# Fitting an antibody to a VRR-NUC domain-containing protein

The site on this VRR-NUC domain-containing protein poses a problem of mixed chemistry. It combines an acidic helix, a short hydrophobic strand and a region bearing lysine and arginine. A binder has to cover the nonpolar surface while compensating any charged groups that it takes out of water.

Target: MREAVVENKLRNATKQRGGIALKFTSPGLAGVPDRLIILPGEKYAFVEVKRPGGKTRPIQKIRHQQLRNLGCKVYILDHPDNITDILNEIQAV

Starting antibody Fv: VH: EVQLVQSGAEVKKPGESLKISCKGSGYGTTLSSVGWVRQMPGKGLEWMGLIDTSKSKTEYSPSFQGQVTISADKSITTAYLQWSSLKASDTAMYYCARRSLTIQRVFASWGQGTLVTVSS VL: DIVMTQTPLSSPVTLGQPASISCRSSQSLLDSSGADYLSWLQQRPGQPPRLLIYEAAWRASGVPDRFSGSGAGTDFTLKISRVEAEDVGVYYCMQSVNGRYTFGGGTKVEIK

Folding the sequences together gives this model.
């Protein structure tokens, strides 16, 4: 299963909840998560999308920790079956 | 937060079967991957195995392979640990733990534990 | 399997003083991603384990900054800069290389 398939499923599931899965980039700052998920009620989180069995690269781990230290949630999505869990956790906050 | 609620304490005799449970509860519950950990009285932690519900795959520690069965029922968000024939040496606290969705290869949510006592 | 050896077995500490716990693995815990897959757990009396440190040095959410992890490869250390009463309990290192988990034997921290 390719990473793009997981990304498309995430985007569609987010839309079904009335949210948006923005592609997140930061020119000049490597390793930011792939997506910023925003759900109704000011619920948001970052999501790093991986193909099944994919691992977080070292620069990504540094960036994820920076975001977590600021109070943000950063999820790692490596299988479509985890999409519901991630979106439910974001919404529950 | 996802909470893991385990079934209550058990008092059993050698040779009896037992199945204990670990249920995900709270808003937006799912199991994802659930591991089981044994802690014998006064002793440390021992990893028993894990079920990855997304891949329908169970992995056991070599020490526990063939000694217990780990399973799950996704429809009720519950994982199980099961013995076909208990021994006195199975007396221990048993914890379930859910693998983190934010940090790879760690368990961030733990159940309260199920005390299993096996005595003649 | 990877054997995890913790020292000391018991660490009586005066309140407000530092504590240091060592964990040694039989094999390198360094993964191809550049991370050491070593975690530290705290188990307070009568409670389930709690994640303190992941990947050798990163604090989990809600863990006070008096806890710090260091080390690489096969040699790792957990430090508590100033021990408080709520820090009493047993601390475990855990390796998670290759999806197989093993724990150290535990270190009991207590107030003397």
């Amino acid at each position: 299963m390719r990473e793009a398939v997981v990304e498309n499923k995430l985007r569609n599931a987010t839309k079904q909840r009335g949210g948006i899965a923005l592609k997140f980039t930061s020119p000049g700052l490597a390793g930011v998560p792939d997506r910023l998920i925003i759900l109704p009620g000011e619920k948001y989180a970052f999501v790093e999308v991986k193909r099944p069995g994919g691992k977080t690269r070292p620069i990504q781990k540094i960036r994820h920790q920076q975001l977590r230290n600021l109070g943000c949630k950063v999820y790692i999505l490596d299988h479509p079956d985890n999409i519901t869990d991630i979106l439910n956790e974001i919404q529950a906050v | 937060e996802v909470q893991l609620v385990q079934s209550g304490a058990e008092v059993k005799k050698p040779g009896e079967s037992l199945k204990i449970s670990c249920k995900g509860s709270g808003y937006g519950t799912t199991l994802s991957s659930v591991g089981w950990v044994r802690q014998m009285p006064g002793k440390g932690l021992e990893w028993m195995g894990l079920i990855d519900t997304s891949k329908s795959k169970t992995e056991y520690s070599p020490s526990f392979q063939g000694q217990v069965t780990i399973s799950a029922d996704k429809s009720i968000t519950t994982a199980y640990l099961q013995w076909s024939s208990l021994k006195a040496s199975d007396t221990a606290m048993y914890y379930c733990a859910r693998r983190s969705l934010t940090i790879q290869r760690v368990f961030a949510s733990w159940g309260q534990g199920t005390l299993v006592t096996v005595s003649s | 399997d990877i054997v995890m050896t913790q020292t000391p077995l018991s660490s009586p500490v005066t309140l407000g003083q530092p504590a240091s716990i060592s964990c040694r693995s039989s094999q390198s815990l360094l993964d191809s991603s550049g991370a050491d897959y070593l975690s530290w757990l705290q188990q307070r009396p009568g409670q389930p384990p709690r994640l303190l440190i992941y990947e050798a040095a990163w604090r989990a959410s809600g863990v006070p900054d008096r806890f710090s992890g260091s080390g690489a490869g096969t040699d790792f250390t957990l430090k508590i800069s100033r021990v408080e009463a709520e820090d009493v309990g047993v601390y475990y290192c855990m390796q998670s290389v290759n999806g197989r988990y093993t724990f150290g034997g535990g270190t009991k921290v207590e107030i003397k």

Residues are numbered sequentially along each chain, not by an antibody convention. All structures are computed, and each effect on binding is a judgment drawn from a prediction model's assessment of the interface, not a measurement. Each round is compared with the baseline, the best design so far.

## 1. Heavy-chain Leu101Ile

Heavy-chain Leu101, in CDR-H3, nestles against target Tyr75, Asp85 and Ile86, and its backbone hydrogen-bonds to that of Ile76. With isoleucine here, predicted affinity decreases, and the starting design remains the baseline.

The variant cannot be placed reliably on the target. Since the two residues have the same size, shape is the likely issue: isoleucine branches next to the backbone and may crowd the pairing with the target strand.

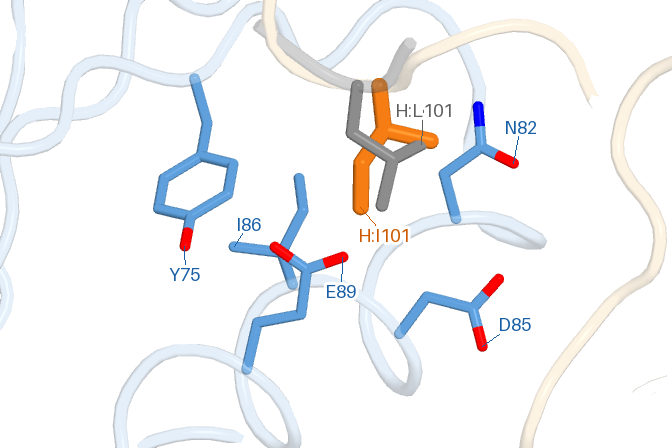
Heavy-chain Leu101Ile, with the old side chain gray, the new one orange, and target Tyr75, Asp85 and Ile86 blue. These views use one predicted model apiece and draw its polar contacts as dashes; some don't hold up in repeat predictions, and the text doesn't count them.

## 2. Heavy-chain Gln104Ser and light-chain Tyr37Ile

Heavy-chain Gln104, in CDR-H3, hydrogen-bonds to target Thr56 and rests against Ile76. Light-chain Tyr37, in CDR-L1, hydrogen-bonds to target Lys61. The double variant is expected to be a weaker binder and is set aside.

No dependable arrangement of the complex emerges. Serine has less reach than glutamine, and isoleucine lacks tyrosine's hydroxyl, so either swap could cost a polar contact.

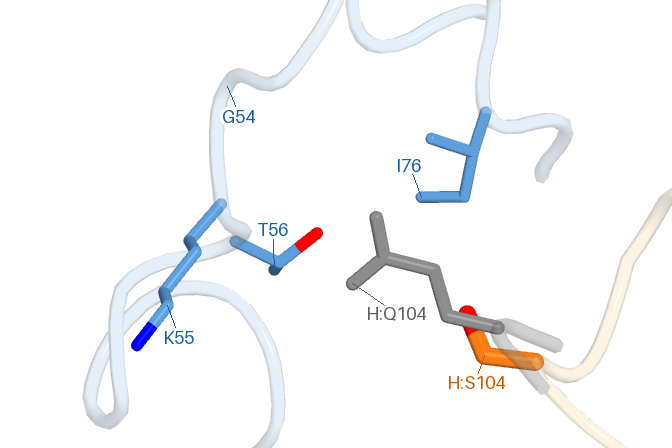
Heavy-chain Gln104Ser with target Lys55, Thr56 and Ile76.

## 3. Light-chain Ser33Asp

Light-chain Ser33, in CDR-L1, also hydrogen-bonds to target Lys61. On the swap to aspartate, predicted affinity increases greatly, and this variant becomes the baseline.

Asp33 lies against Lys61 without a modelled salt bridge. Elsewhere, heavy-chain Tyr27 gains a backbone hydrogen bond to target Asn88, while heavy-chain Thr30 loses its packing against target Asp85. A negative charge near the target's lysines plausibly helps, although the contacts alone do not explain so large a gain.

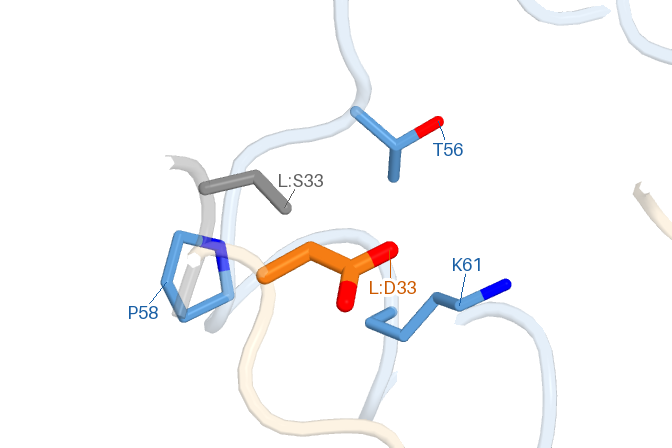
Light-chain Ser33Asp with target Thr56, Pro58 and Lys61.

## 4. Heavy-chain Gly28Val and Gln104Glu

Heavy-chain Gly28, in CDR-H1, makes a backbone hydrogen bond to target Asn88. In this baseline, heavy-chain Gln104 hydrogen-bonds to target Thr56 and Lys61. The modelled interaction gets stronger with the pair of swaps, and both are carried forward.

Glu104 keeps the Thr56 bond, forms a salt bridge with Lys61 and leans on target Ile76. Val28 only grazes target Asp85, which trades a hydrogen bond with heavy-chain Thr30 for one with Thr29. The salt bridge is an attractive explanation, since glutamate adds charge with little change in shape, but this round isolates neither swap.

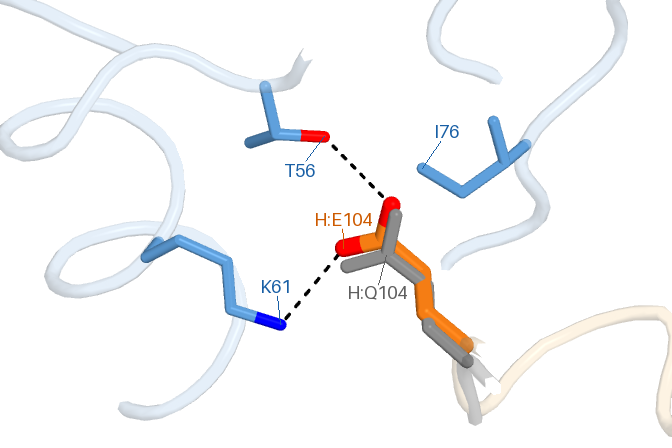
Heavy-chain Gln104Glu with target Thr56, Lys61 and Ile76.

## 5. Heavy-chain Thr102Ile and light-chain Asp33Glu

Heavy-chain Thr102, in CDR-H3, touches target Val74 and Tyr75 and makes a backbone hydrogen bond to Arg68. Light-chain Asp33 sits against target Lys61. Together the swaps are predicted to be severely damaging, so the baseline stands.

The resulting complex is too uncertain to read contacts from. Both side chains grow, which suggests crowding, but either or both could be responsible.

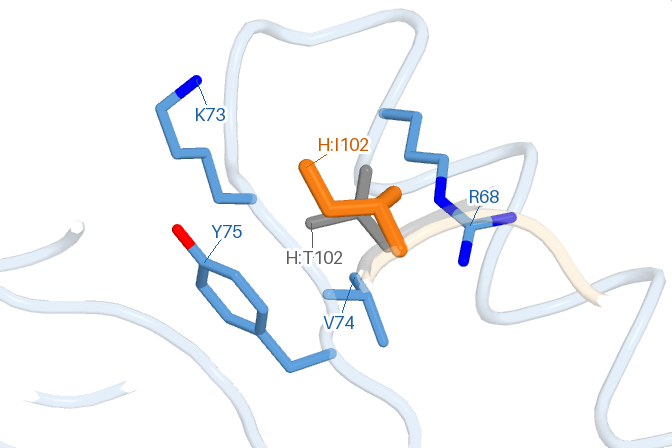
Heavy-chain Thr102Ile with target Arg68, Val74 and Tyr75.

## 6. Light-chain Tyr37Asn

Light-chain Tyr37, a hydrogen-bond partner of target Lys61, now changes alone. Predicted affinity decreases sharply, and tyrosine stays.

Asn37 makes no lasting contact with the target, and light-chain Tyr54 and Trp58 lose packing against target Gln65 and Asn69, respectively. New contacts, including a salt bridge from light-chain Asp33 to Lys61, do not compensate. Asparagine can form hydrogen bonds, but is probably too short to reach the lysine.

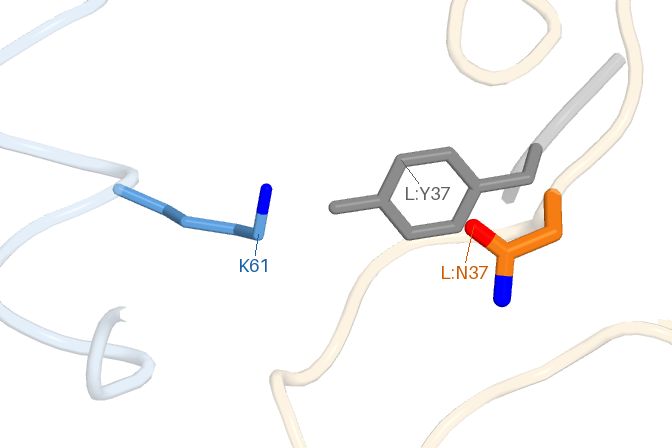
Light-chain Tyr37Asn with target Lys61.

## 7. Heavy-chain Glu104Tyr and light-chain Trp58Gln

Heavy-chain Glu104 engages target Thr56, Lys61 and Ile76, while light-chain Trp58, in CDR-L2, covers target Gln65 and Asn69. This variant is expected to be a much weaker binder, and neither swap is kept.

Tyr104 merely brushes Lys61, with the salt bridge and Thr56 bond gone. Gln58 touches and hydrogen-bonds to Gln65 but misses Asn69. Lost charge pairing and lost aromatic surface may both contribute.

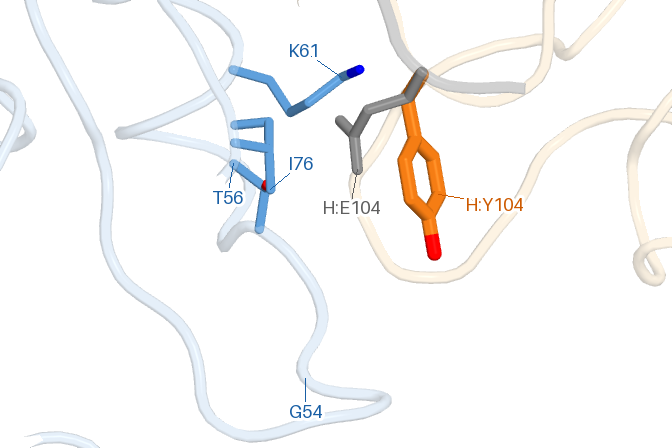
Heavy-chain Glu104Tyr with target Thr56, Lys61 and Ile76.

## 8. Heavy-chain Val28Lys and light-chain Tyr54Gln

Heavy-chain Val28 makes only glancing contact with target Asp85. Light-chain Tyr54, a framework residue, lies against target Gln65 and hydrogen-bonds to it. The modelled interaction gets far weaker, leaving the baseline unchanged.

Neither new residue holds a contact with the target, and heavy-chain Thr29 loses its backbone hydrogen bond to Asp85. A lysine near an acidic helix thus need not find a partner, though its effect cannot be separated from that of removing the tyrosine.

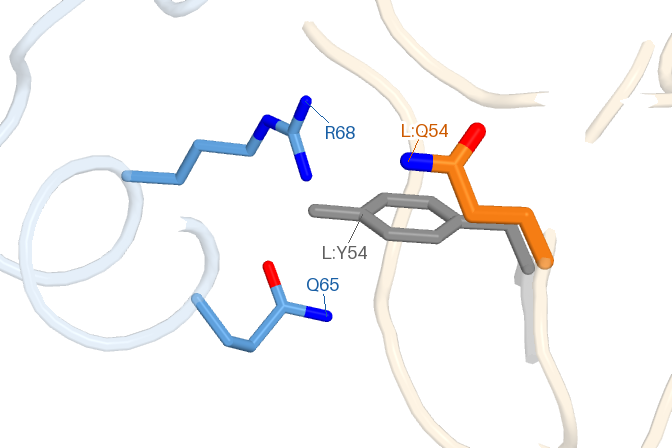
Light-chain Tyr54Gln with target Gln65 and Arg68.

## 9. Heavy-chain Tyr27His

Heavy-chain Tyr27, in CDR-H1, lies along target Asn88, Glu89 and Ala92, with a backbone hydrogen bond to Asn88. Histidine is predicted to be tolerated, with essentially no change, so the baseline keeps tyrosine.

His27 preserves the bond and packing at Asn88 but gives up Glu89 and Ala92. Those outer contacts apparently contribute little.

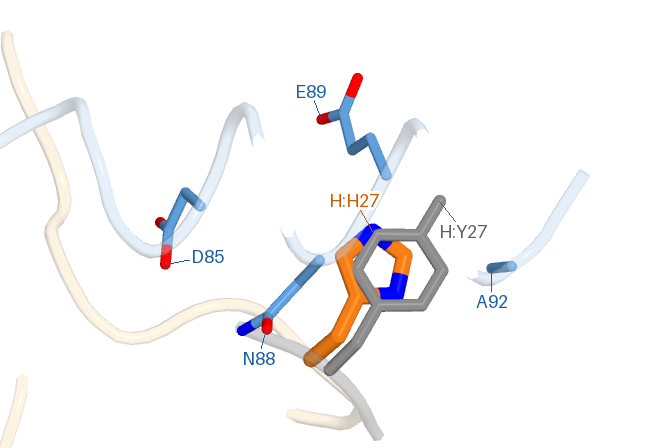
Heavy-chain Tyr27His with target Asn88, Glu89 and Ala92.

## 10. Light-chain Tyr54Lys

This single swap replaces the ring and hydroxyl that light-chain Tyr54 presents to target Gln65. A large decrease in predicted affinity follows, and the swap is dropped.

Lys54 finds no stable partner on the target. Like glutamine in round 8, it lacks a flat, rigid surface to lay against Gln65, which may explain why both lose contact. Its positive charge may also be unwelcome near target Arg68.

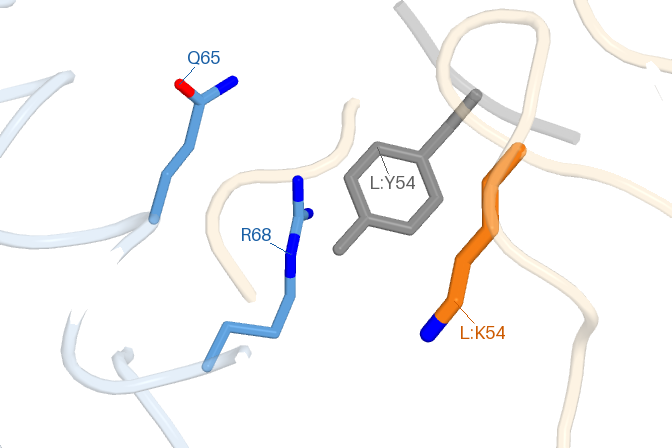
Light-chain Tyr54Lys with target Gln65 and Arg68.

## 11. Heavy-chain Glu104Ile

Heavy-chain Glu104 hydrogen-bonds to target Thr56, pairs with Lys61 and touches Ile76. Isoleucine is predicted to be damaging, and glutamate remains.

Ile104 only skims Lys61 and Ile76. Because nothing else is swapped, this round supports a role for glutamate's polar contacts, which a hydrophobic side chain seems unable to replace.

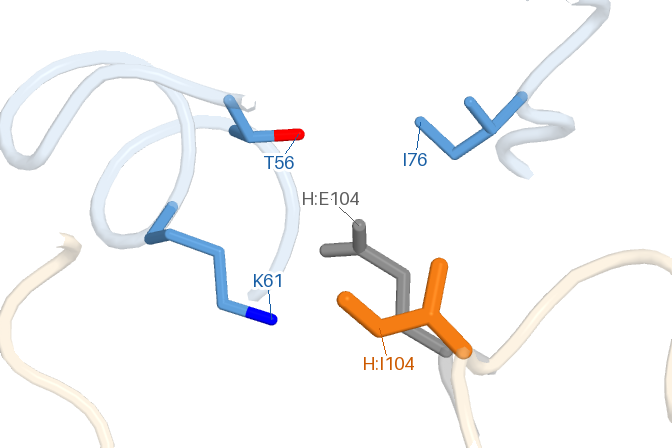
Heavy-chain Glu104Ile with target Thr56, Lys61 and Ile76.

## 12. Light-chain Trp58Leu

Light-chain Trp58 spans target Gln65 and Asn69, about one helical turn apart. With leucine, the modelled interaction gets much weaker, so tryptophan is retained.

Leu58 reaches only Gln65, and light-chain Tyr54 loses its own packing there. Leucine and the glutamine of round 7 both miss Asn69 despite their different polarity, suggesting that the breadth of the indole ring matters.

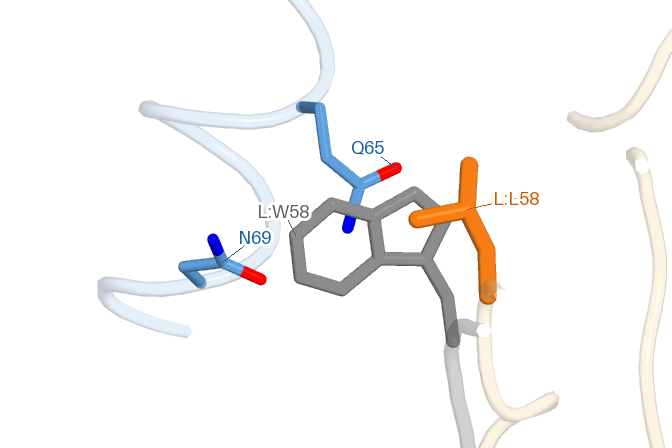
Light-chain Trp58Leu with target Gln65 and Asn69.

## 13. Light-chain Tyr37Gln

Light-chain Tyr37, hydrogen-bonded to target Lys61, gives way to a longer amide than in round 6. The variant is expected to be a weaker binder and is not adopted.

Gln37 also fails to keep hold of the target, and light-chain Tyr54 and Trp58 again lose packing. The penalty is milder than with asparagine, but the shared pattern suggests that tyrosine both reaches Lys61 and helps seat the neighboring aromatic residues.

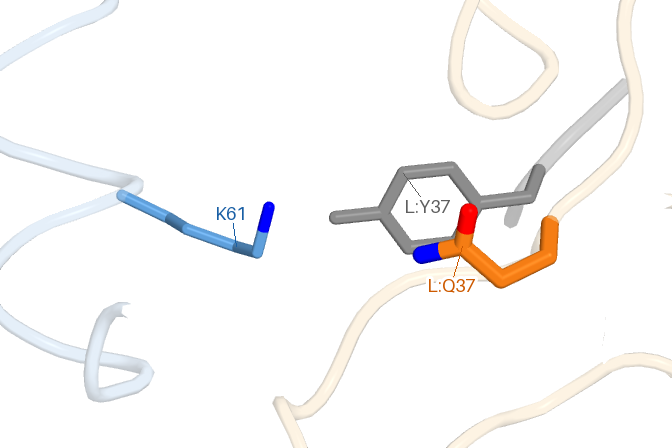
Light-chain Tyr37Gln with target Lys61.

## 14. Heavy-chain Thr29Lys

Heavy-chain Thr29, in CDR-H1, touches target Thr84 and hydrogen-bonds to Asp85 through both backbone and side chain. Predicted affinity is about the same with lysine, and threonine stays in the baseline.

Lys29 retains the Thr84 contact and the backbone bond but forms no salt bridge. The hydroxyl appears dispensable here, perhaps because the backbone does most of the work.

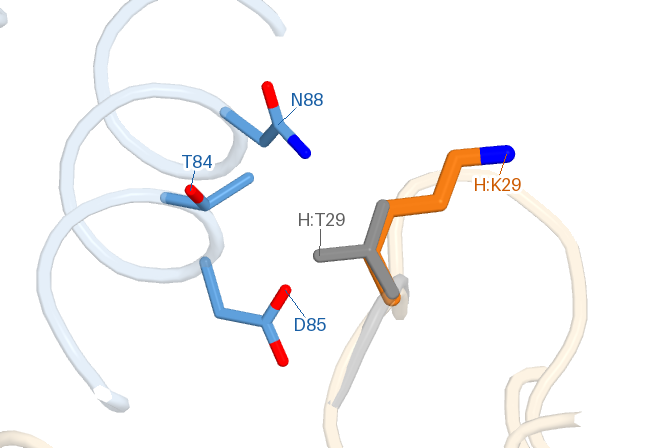
Heavy-chain Thr29Lys with target Thr84, Asp85 and Asn88.

## 15. Light-chain Ala35Asp

Light-chain Ala35, in CDR-L1, is only just in contact with target Lys61. The swap to aspartate is predicted to be highly damaging, and alanine is kept.

Asp35 forms a salt bridge with Lys61, as does light-chain Asp33, and heavy-chain Arg99 pairs with target Asp78. However, light-chain Asp33, Tyr54 and Trp58 all lose packing. Lys61 already has acidic partners, so another carboxylate may add repulsion and a cost for shedding water that outweigh the new bridges.

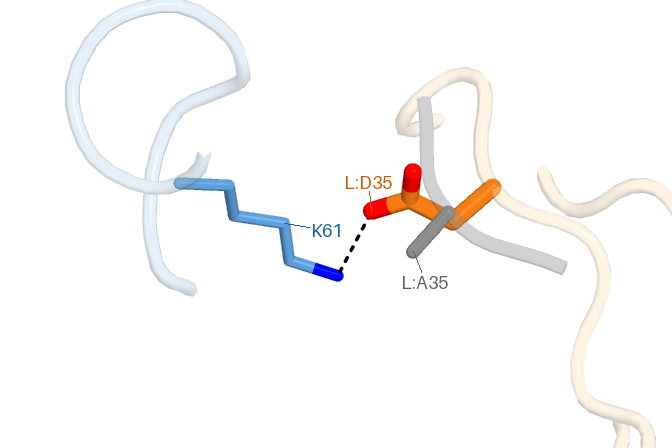
Light-chain Ala35Asp with target Lys61.

## 16. Heavy-chain Thr102Ser

Heavy-chain Thr102 contacts target Val74 and Tyr75 and makes a backbone hydrogen bond to Arg68. Serine, which removes a methyl group, is predicted to be advantageous and enters the baseline.

Ser102 keeps the Arg68 bond and Tyr75 contact but no longer touches Val74. No new contact accounts for the gain. An unbranched residue may let the loop settle more easily against the strand, an idea compatible with the result for isoleucine in round 5.

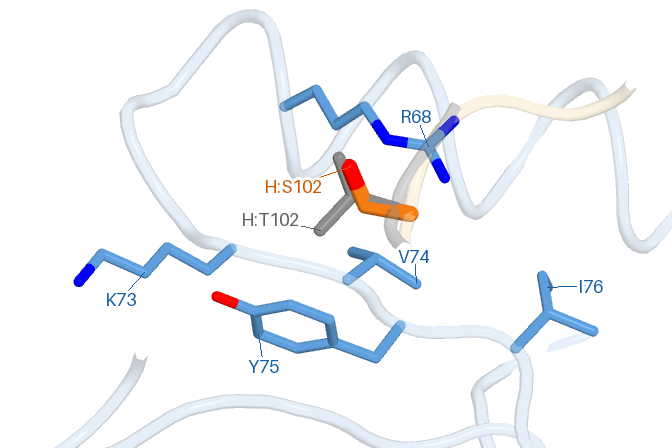
Heavy-chain Thr102Ser with target Arg68, Val74 and Tyr75.

## What this target wants from a binder

The best design comes from round 16 and carries heavy-chain Gly28Val, Thr102Ser and Gln104Glu with light-chain Ser33Asp. It is expected to be a much stronger binder than the start, and its interface is predicted with confidence.

Final design: VH: EVQLVQSGAEVKKPGESLKISCKGSGYVTTLSSVGWVRQMPGKGLEWMGLIDTSKSKTEYSPSFQGQVTISADKSITTAYLQWSSLKASDTAMYYCARRSLSIERVFASWGQGTLVTVSS VL: DIVMTQTPLSSPVTLGQPASISCRSSQSLLDSDGADYLSWLQQRPGQPPRLLIYEAAWRASGVPDRFSGSGAGTDFTLKISRVEAEDVGVYYCMQSVNGRYTFGGGTKVEIK

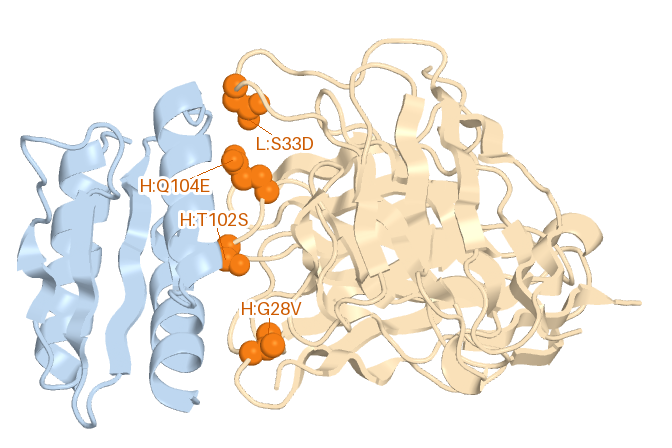
The whole final complex, with the target pale blue, the binder pale orange and side chains that differ from the start as orange spheres.

Along the target's hydrophobic strand, the predictions favor leucine at heavy-chain 101 and a small serine at 102, and disfavor branching next to the backbone. Around target Lys61, they favor heavy-chain Glu104, light-chain Asp33 and the long reach of light-chain Tyr37, with a small, neutral alanine at light-chain 35. At target Gln65, they favor the broad aromatic surfaces of light-chain Tyr54 and Trp58.

Heavy-chain positions 27 and 29, which meet the acidic helix partly through their backbones, appear more forgiving. The predictions argue against replacing the light-chain aromatics, removing the carboxylate at heavy-chain 104, or crowding another acid around Lys61. A new salt bridge is no assurance of higher predicted affinity when the surrounding fit suffers.